# Nanobody mutations against the quinol monooxygenase YgiN

The target was the quinol monooxygenase YgiN from Cytophagales.

Target sequence: MKTVKVTYKVSSNFAVQNMDNIKAFIEDIKKMNDPAIRYVSYLGSDKQTFTHIASFENDEAQKRFLSLPSFKSFQVKRDESGLEIGQDIDELSLVAATYKLFD

Starting nanobody, numbered sequentially along the chain: QVQLVESGGGLVQAGGSLRLSCAASGRTSSIKGMGWFRQAQGKEREFVATITLRDGNTYYTNSVKGRFTISRDDATNTVYLQMNSLKPEDTAIYYCAASKEMDLWLLSLDDEYQYWGQGTQVTVSS

Predicted complex (target, then binder):
């Protein structure tokens, strides 16, 4: 099991487009119906900072996700927008949860 | 074609420091990311750290975060890995790698790298 936190800040002019791009790749994750992938995206109170938390049961699930065309398109558009704060990626260790992430 | 040459490996006591260097030469204009991987005896090769060459963004595996620093000298096409507070579990062959990929998350995956150095041994004694 692997959990990754990604944080970045977009320009205010790109924030709405970035949300739409996120919704598009989230729909593709939903269509995969893959129980080994858990993904959530949050918008911070400044309306510009995004935090994504993704958990994968195994490396194969992570690779399947990272190969999604809509996710790759989202990454290109986000990076070309001129980020105010670049990506910070942190691998998290599970300490505890009130539910099982994966069965 | 891109050639990668590592240097700076060696034997060091636990708690010590080493600085690895990786010099890139050849047709380097297509390279967008560079990284370090390591392989301990009997284990699979694992990701250590990566840096994007345009923006200088970095990503580290958890076990080295806060102890290792990846950096680049744009003028010399050289990438460094400063390794501080070394532990016996850091003992491995360290490989430099270069990629046409720019995404930090993808640059944690070894199959996203097209060019590899021959490796340099780092041994940390207790």

None of these binders was made or assayed, and all structures and binding effects are predictions.

## CDR3 and neighboring CDR2 positions

Owing to tyrosine in place of Met102 and glycine in place of Asp111, both in the binder's CDR3, the complex was predicted to strengthen. Met102 had made no steady contact, whereas Tyr102 packed against the target's helical Asp79. Gly111 gave up a salt bridge to target Lys63, which was apparently dispensable. This mutant became the baseline.

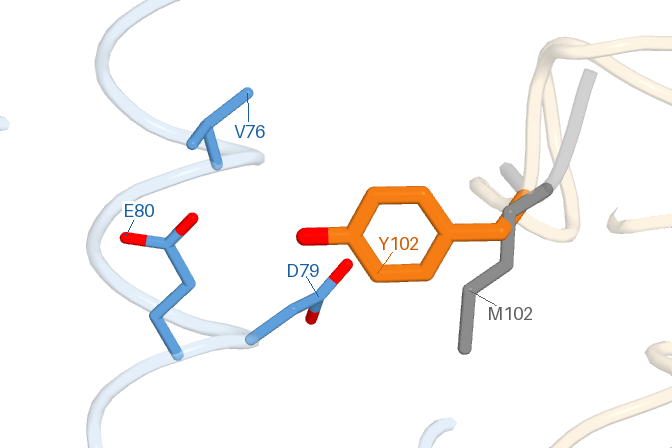
Tyrosine in place of Met102 near target Val76, Asp79 and Glu80, with the old side chain gray, the new one orange and target residues blue. The close-ups each come from a single predicted structure, whose polar contacts are dashed; the text counts only contacts that most of the models share.

The next mutant carried valine in place of Leu104 and aspartate in place of Glu112, which greatly hurt predicted binding. No reliable complex emerged. Leu104 had rested on the target's Gln87 and Ile89, and Glu112 had paired with its Lys72. Both replacements kept the chemistry but were shorter, so lost reach may have mattered.

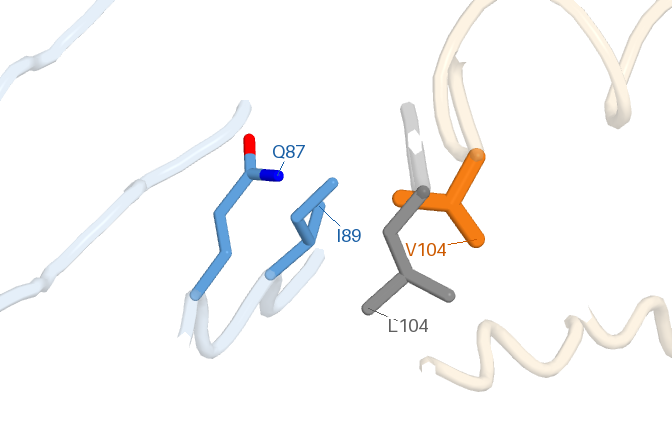
Valine in place of Leu104, with target Gln87 and Ile89.

With lysine in place of Arg54 in CDR2 and asparagine in place of Tyr102, the baseline was predicted to remain much the better binder. Arg54 had only grazed the target's Asp79, and neither new residue held a contact. Binder Asp103 stopped packing on target Gln75, while binder Trp105 gained target Ala54. These modest shifts did not explain so large a drop.

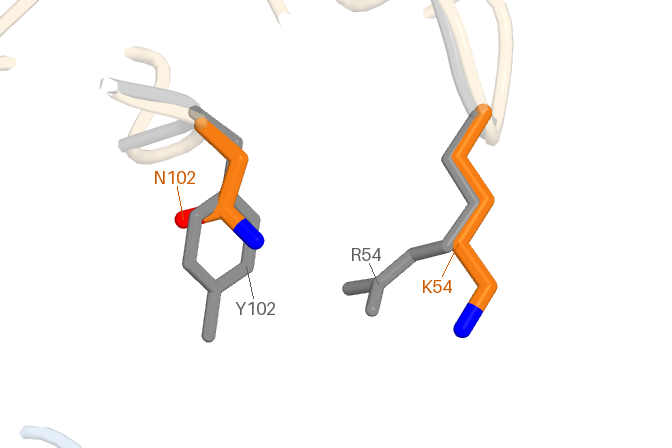
Asparagine in place of Tyr102 and lysine in place of Arg54, with the old binder laid onto the new pose and no target residue near enough to draw.

Isoleucine in place of Tyr59 in CDR2, with alanine in place of Glu112, was predicted to be highly detrimental relative to the baseline. The binder could not be placed with confidence. The mutations removed both an aromatic ring lying against the target's strand residue Ile89 and the charge paired with its Lys72, and either loss could have contributed.

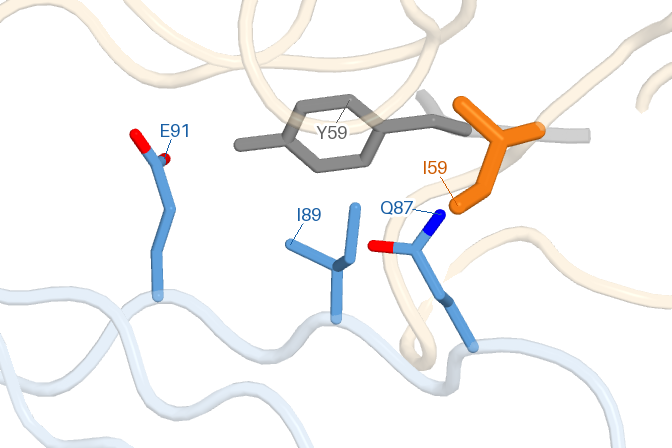
Isoleucine in place of Tyr59, with target Gln87, Ile89 and Glu91.

A mutant with leucine in place of Arg54 and methionine in place of Asp103 was built from the baseline and modelled as a far weaker binder. Its position on the target was unresolved. Although close to the like-charged target Asp79, Asp103 had formed hydrogen bonds to the target's Gln75 and Gln87 and a salt bridge to its Arg78. Methionine could not reproduce that polar network, a likelier cause than the loss of Arg54's marginal contact.

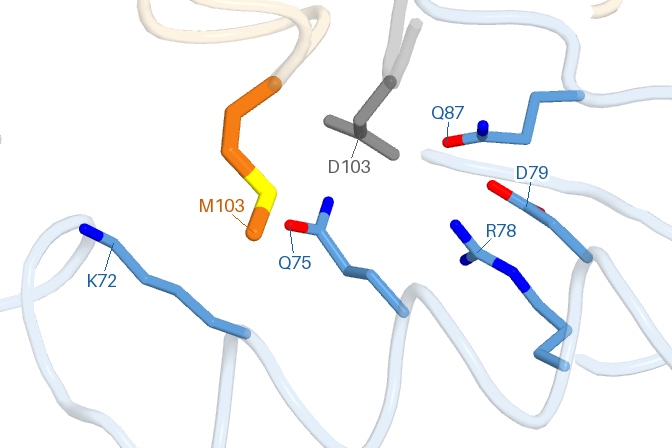
Methionine in place of Asp103, with target Lys72, Gln75, Arg78, Asp79 and Gln87.

## The strand at target Ile89 and the helical surface

When tryptophan was introduced in place of Tyr59 and glutamine in place of Leu109, predicted binding went up sharply. Trp59 kept the packing on target Ile89 and added a hydrogen bond to its backbone, plausibly because indole combines a broad face with an NH donor. Gln109 lay against target Leu66, as leucine had. Binder Trp105 also gained packing on target Ala54 and a hydrogen bond to target Gln62, and binder Leu106 reached target Gln75. The pair, whose effects could not be separated, entered the baseline.

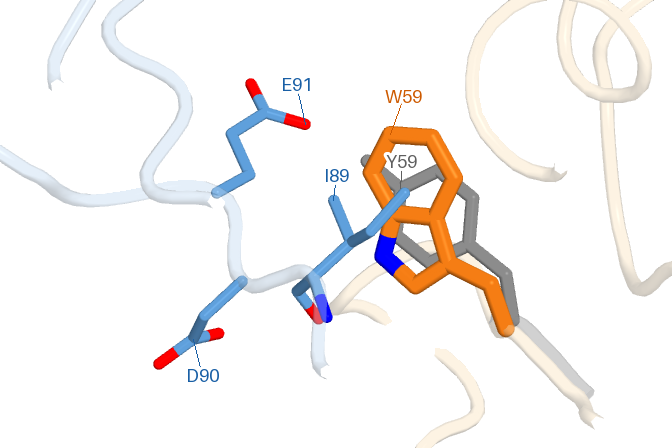
Tryptophan in place of Tyr59, with target Ile89, Asp90 and Glu91.

Owing to tyrosine in place of Trp105 and serine in place of Glu112, the complex was predicted to weaken severely. No dependable binding mode remained. Trp105 had filled a hydrophobic pocket formed by the target's strand residues Val4, Val6, Tyr39, Ala54 and Phe56 and helical residues Phe65, Leu66 and Phe71. Tyrosine was probably too small for this space, although serine also removed the pairing with target Lys72.

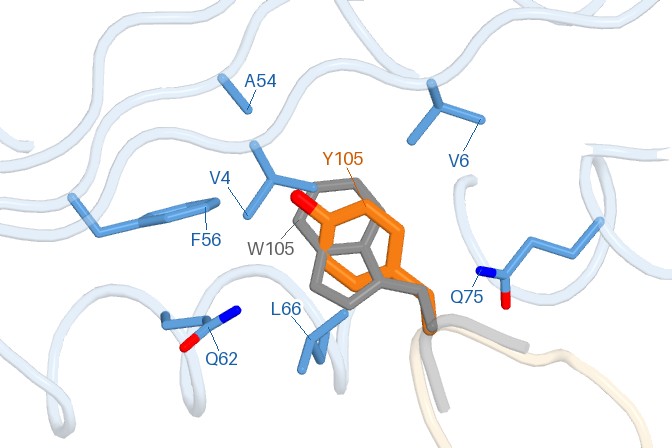
Tyrosine in place of Trp105, with target residues including Val4, Val6, Phe56, Gln62 and Leu66.

Another mutant combined serine in place of Arg54 with threonine in place of Tyr102, which left predicted binding about unchanged. Neither small side chain kept a steady contact with target Asp79 or any other residue. Packing there therefore appeared optional, and its loss alone could not account for the earlier lysine and asparagine result. The baseline was retained.

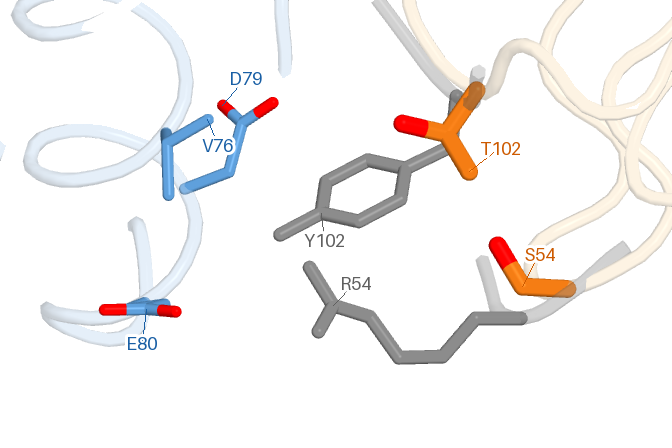
Threonine in place of Tyr102 and serine in place of Arg54, with target Val76, Asp79 and Glu80.

With serine in place of Thr52 in CDR2 and tyrosine in place of Glu112, the baseline was predicted to be outperformed. Position 52 made no steady contact in either form. Tyr112 exchanged the salt bridge to target Lys72 for a hydrogen bond to the backbone of target Leu66, and binder Glu101 took over the lysine. Binder Trp59 gained packing on target Asp90 and Tyr102 a hydrogen bond to target Asp79, while Leu106 left target Gln75. Glu112 was thus replaceable, perhaps because another acid could compensate. Both mutations were carried forward.

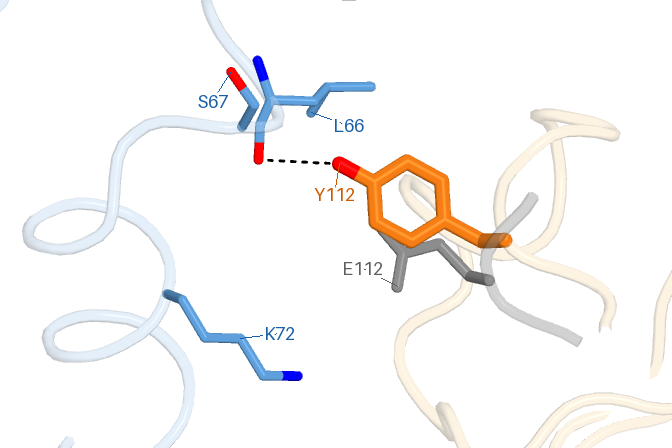
Tyrosine in place of Glu112, with target Leu66, Ser67 and Lys72.

## The pocket and its rim at target Leu66

Isoleucine in place of Leu106, with arginine in place of Gln109, was predicted to be strongly detrimental relative to the new baseline. The mutant had no credible docked position. Both original residues had packed on target Leu66. Isoleucine's branch near the backbone may have fitted poorly, or arginine may have been repelled by the target's nearby Lys2 and Lys63.

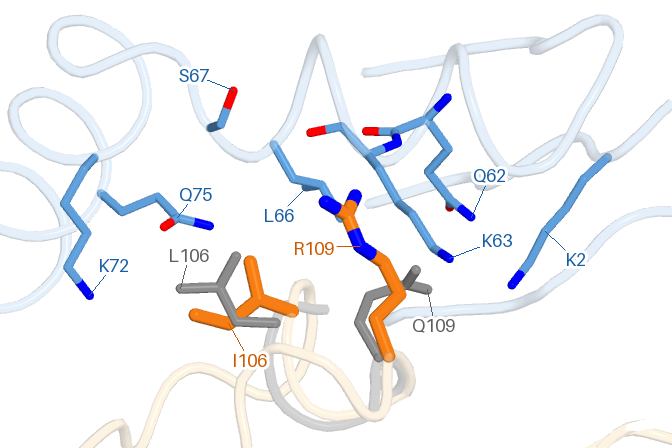
Arginine in place of Gln109 and isoleucine in place of Leu106, overlaid on the baseline pose with target residues including Lys2, Lys63 and Leu66.

The mutant with isoleucine in place of Trp105 and leucine in place of Gln109 was computed to be a much weaker binder than the baseline. Its placement was uncertain. Leucine at 109 had packed on target Leu66 in earlier designs, so suspicion fell mainly on Ile105. Although hydrophobic, it lacked both the bulk to fill the pocket and a donor for target Gln62.

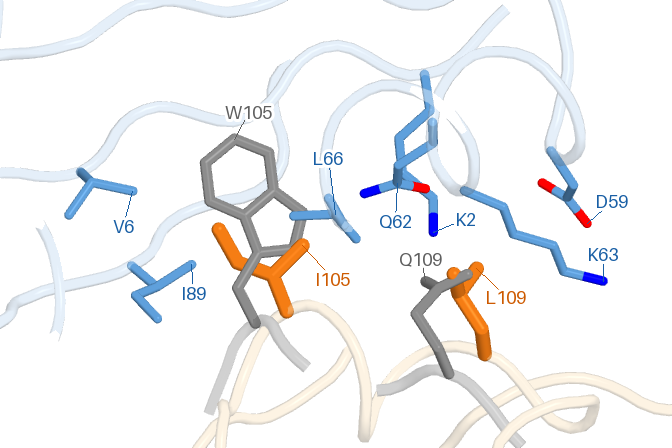
Isoleucine in place of Trp105 and leucine in place of Gln109, with target residues including Val6, Gln62, Leu66 and Ile89.

When methionine was put in place of Trp59 and phenylalanine in place of Gln109, predicted binding went down steeply. No convincing complex formed. Flexible methionine may have been a poor substitute for the flat ring against target Ile89 and Asp90, and phenylalanine may have crowded target Leu66.

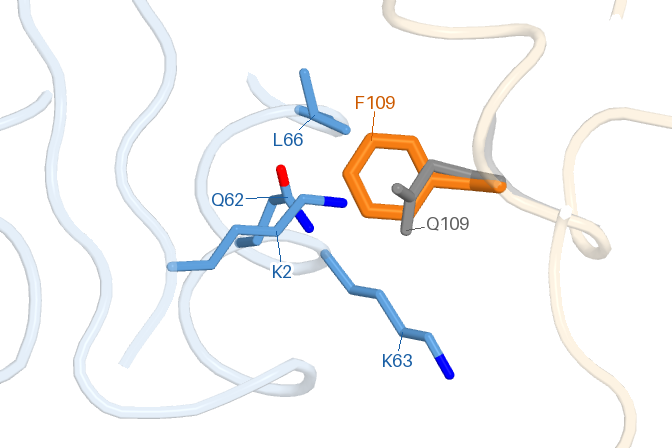
Phenylalanine in place of Gln109, overlaid on the baseline pose with target Lys2, Gln62, Lys63 and Leu66.

## CDR2 and CDR3 aromatic contacts

Owing to serine in place of Gly33 in CDR1 and tyrosine in place of Trp59, the modelled complex weakened greatly. Its geometry could not be established. Tyrosine offered less surface to target Ile89 and Asp90, but it had supported a complex in the starting design. Gly33 had no steady target contact, so an added side chain there may have disturbed the binder's own loops.

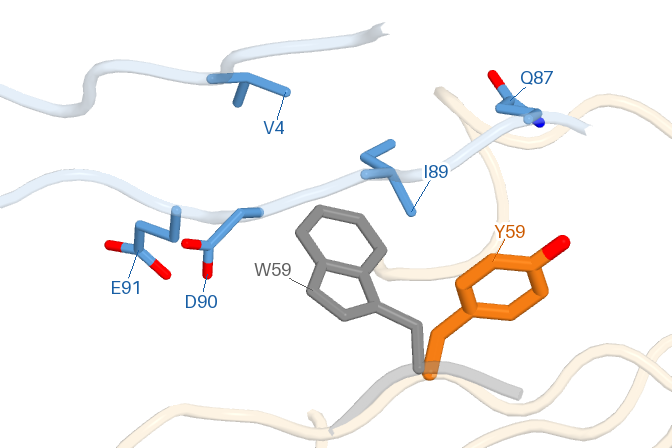
Tyrosine in place of Trp59, overlaid on the baseline pose with target Val4, Gln87, Ile89, Asp90 and Glu91.

Tyrosine in place of Trp59 was also paired with isoleucine in place of Trp105, and this badly hurt predicted binding. The binder found no well-defined position. Shrinking both tryptophans presumably reduced packing in the pocket and along the target's Ile89 strand at once.

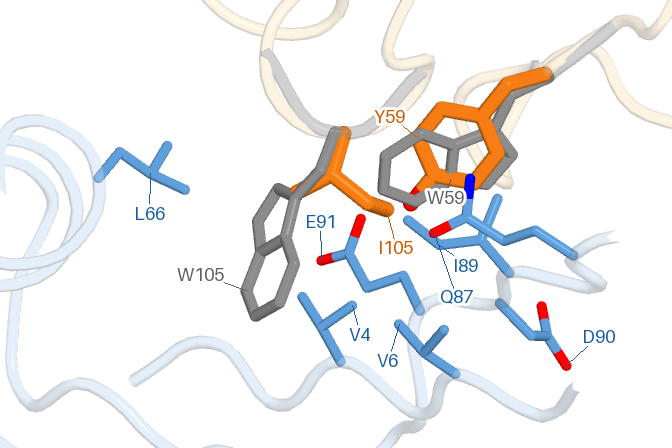
Isoleucine in place of Trp105 and tyrosine in place of Trp59, overlaid on the baseline pose with target residues including Val6, Leu66, Ile89 and Asp90.

With histidine in place of Trp105 and tryptophan in place of Tyr112, the baseline was expected to be by far the better binder. No trustworthy arrangement was obtained. Histidine retained a ring NH but was probably too small and polar for the pocket. Trp112, meanwhile, lacked the hydroxyl that had likely bonded to the backbone of target Leu66.

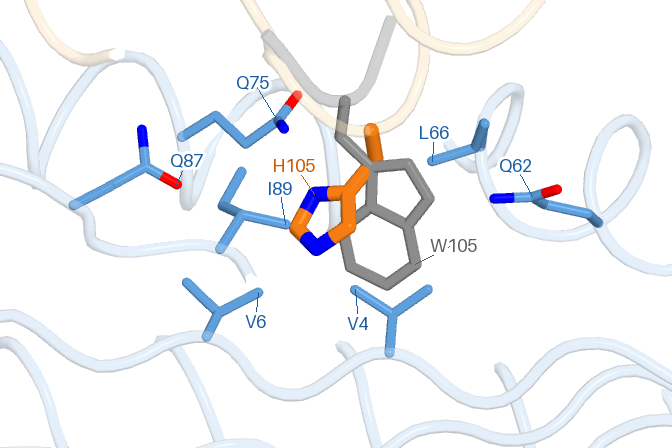
Histidine in place of Trp105, with target residues including Val4, Val6, Gln62, Leu66 and Ile89.

Phenylalanine in place of Asn57 in CDR2, with valine in place of Tyr102, was predicted to be detrimental relative to the baseline. Phe57 packed on target Gly86 but lost asparagine's hydrogen bond to the backbone of target Gln87. Val102 left target Asp79, which formed a salt bridge with binder Arg54, and Trp59 lost its packing on target Asp90. Since threonine had been tolerated at 102 in an earlier background, the change at 57 may have mattered more.

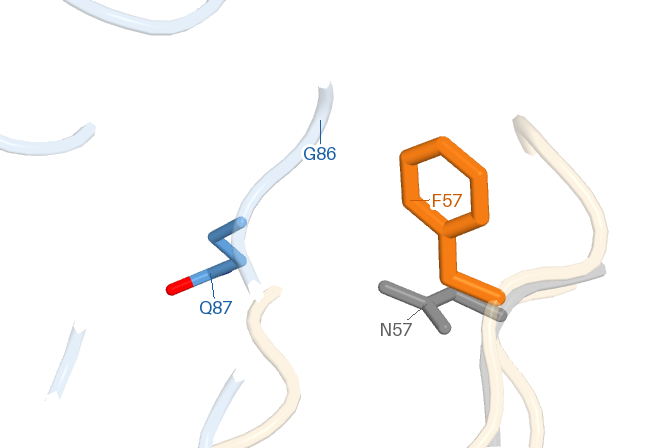
Phenylalanine in place of Asn57, with target Gly86 and Gln87.

A mutant with leucine in place of Trp59 and proline in place of Trp105 was derived from the baseline and predicted to bind far more weakly. It could not be docked reliably. Leucine offered less surface to target Ile89 and Asp90, while proline probably left the pocket largely empty and may have bent CDR3.

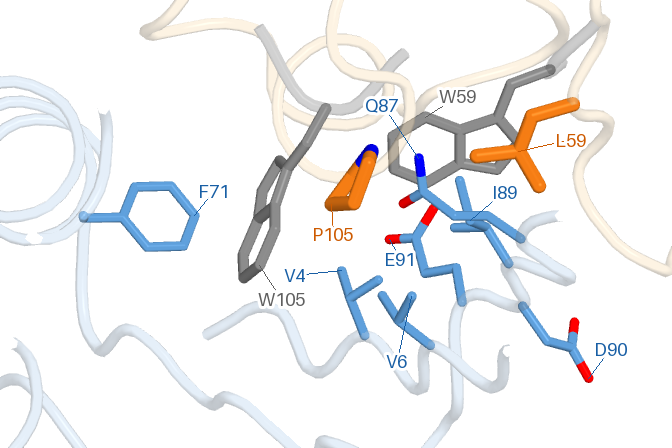
Proline in place of Trp105 and leucine in place of Trp59, with target residues including Val4, Val6, Phe71, Ile89 and Asp90.

When phenylalanine was introduced in place of both Trp59 and Tyr102, predicted binding went down markedly. The complex was poorly defined. Both positions stayed aromatic, but 59 had a smaller ring without an NH, and 102 could no longer hydrogen-bond to target Asp79. The earlier tolerance at 102 pointed tentatively to the loss of Trp59.

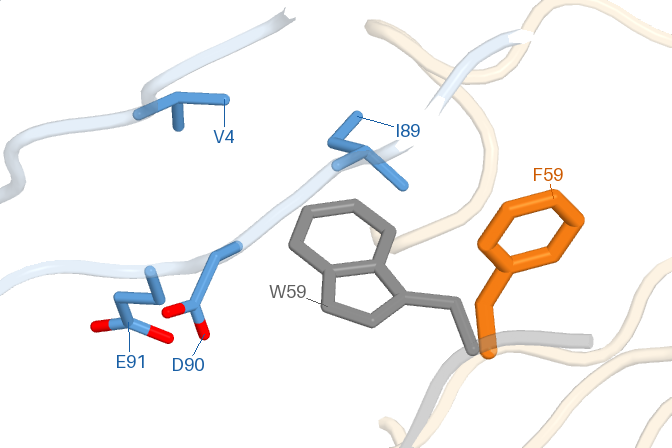
Phenylalanine in place of Trp59, overlaid on the baseline pose with target Val4, Ile89, Asp90 and Glu91.

## The resulting interface

The best design carried Ser52, Trp59, Tyr102, Gln109, Gly111 and Tyr112. It had a confidently modelled interface and was predicted to bind far better than the starting nanobody.

Final sequence: QVQLVESGGGLVQAGGSLRLSCAASGRTSSIKGMGWFRQAQGKEREFVATISLRDGNTWYTNSVKGRFTISRDDATNTVYLQMNSLKPEDTAIYYCAASKEYDLWLLSQDGYYQYWGQGTQVTVSS

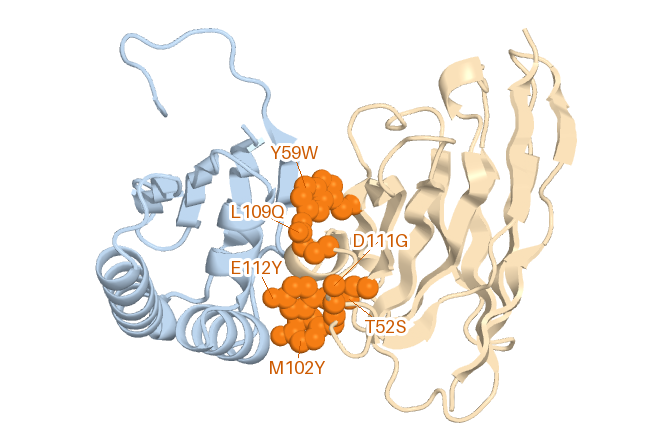
The whole final complex, with the target pale blue, the binder pale orange and side chains that differ from the start as orange spheres.

The predictions favored a binder anchored by Trp105 in the target's hydrophobic pocket, with a hydrogen bond to target Gln62. They also favored tryptophan at 59 against target Ile89 and Asp90, and leucines at 104 and 106 on target Ile89 and Leu66. Glutamine at 109 and a hydrogen-bonding tyrosine at 112 suited the rim at target Leu66.

Around this core, the favored models placed binder Asp103 among the target's Gln75, Arg78 and Gln87, and Glu101 against its Lys72. Binder Asn57 and framework Asn62 bonded to the backbone of target Gln87 and Glu91, respectively, and framework Lys65 paired with target Asp90. Binder positions 54 and 102 accepted some substitutions but not others, and the acid at 111 appeared unnecessary.

Because mutations came in pairs, each individual preference remained an inference. On that basis, the predictions argued against smaller side chains at 59 or 105, β-branched replacements for the leucines, arginine or phenylalanine at 109, and hydrophobic substitutes for Asn57 or Asp103.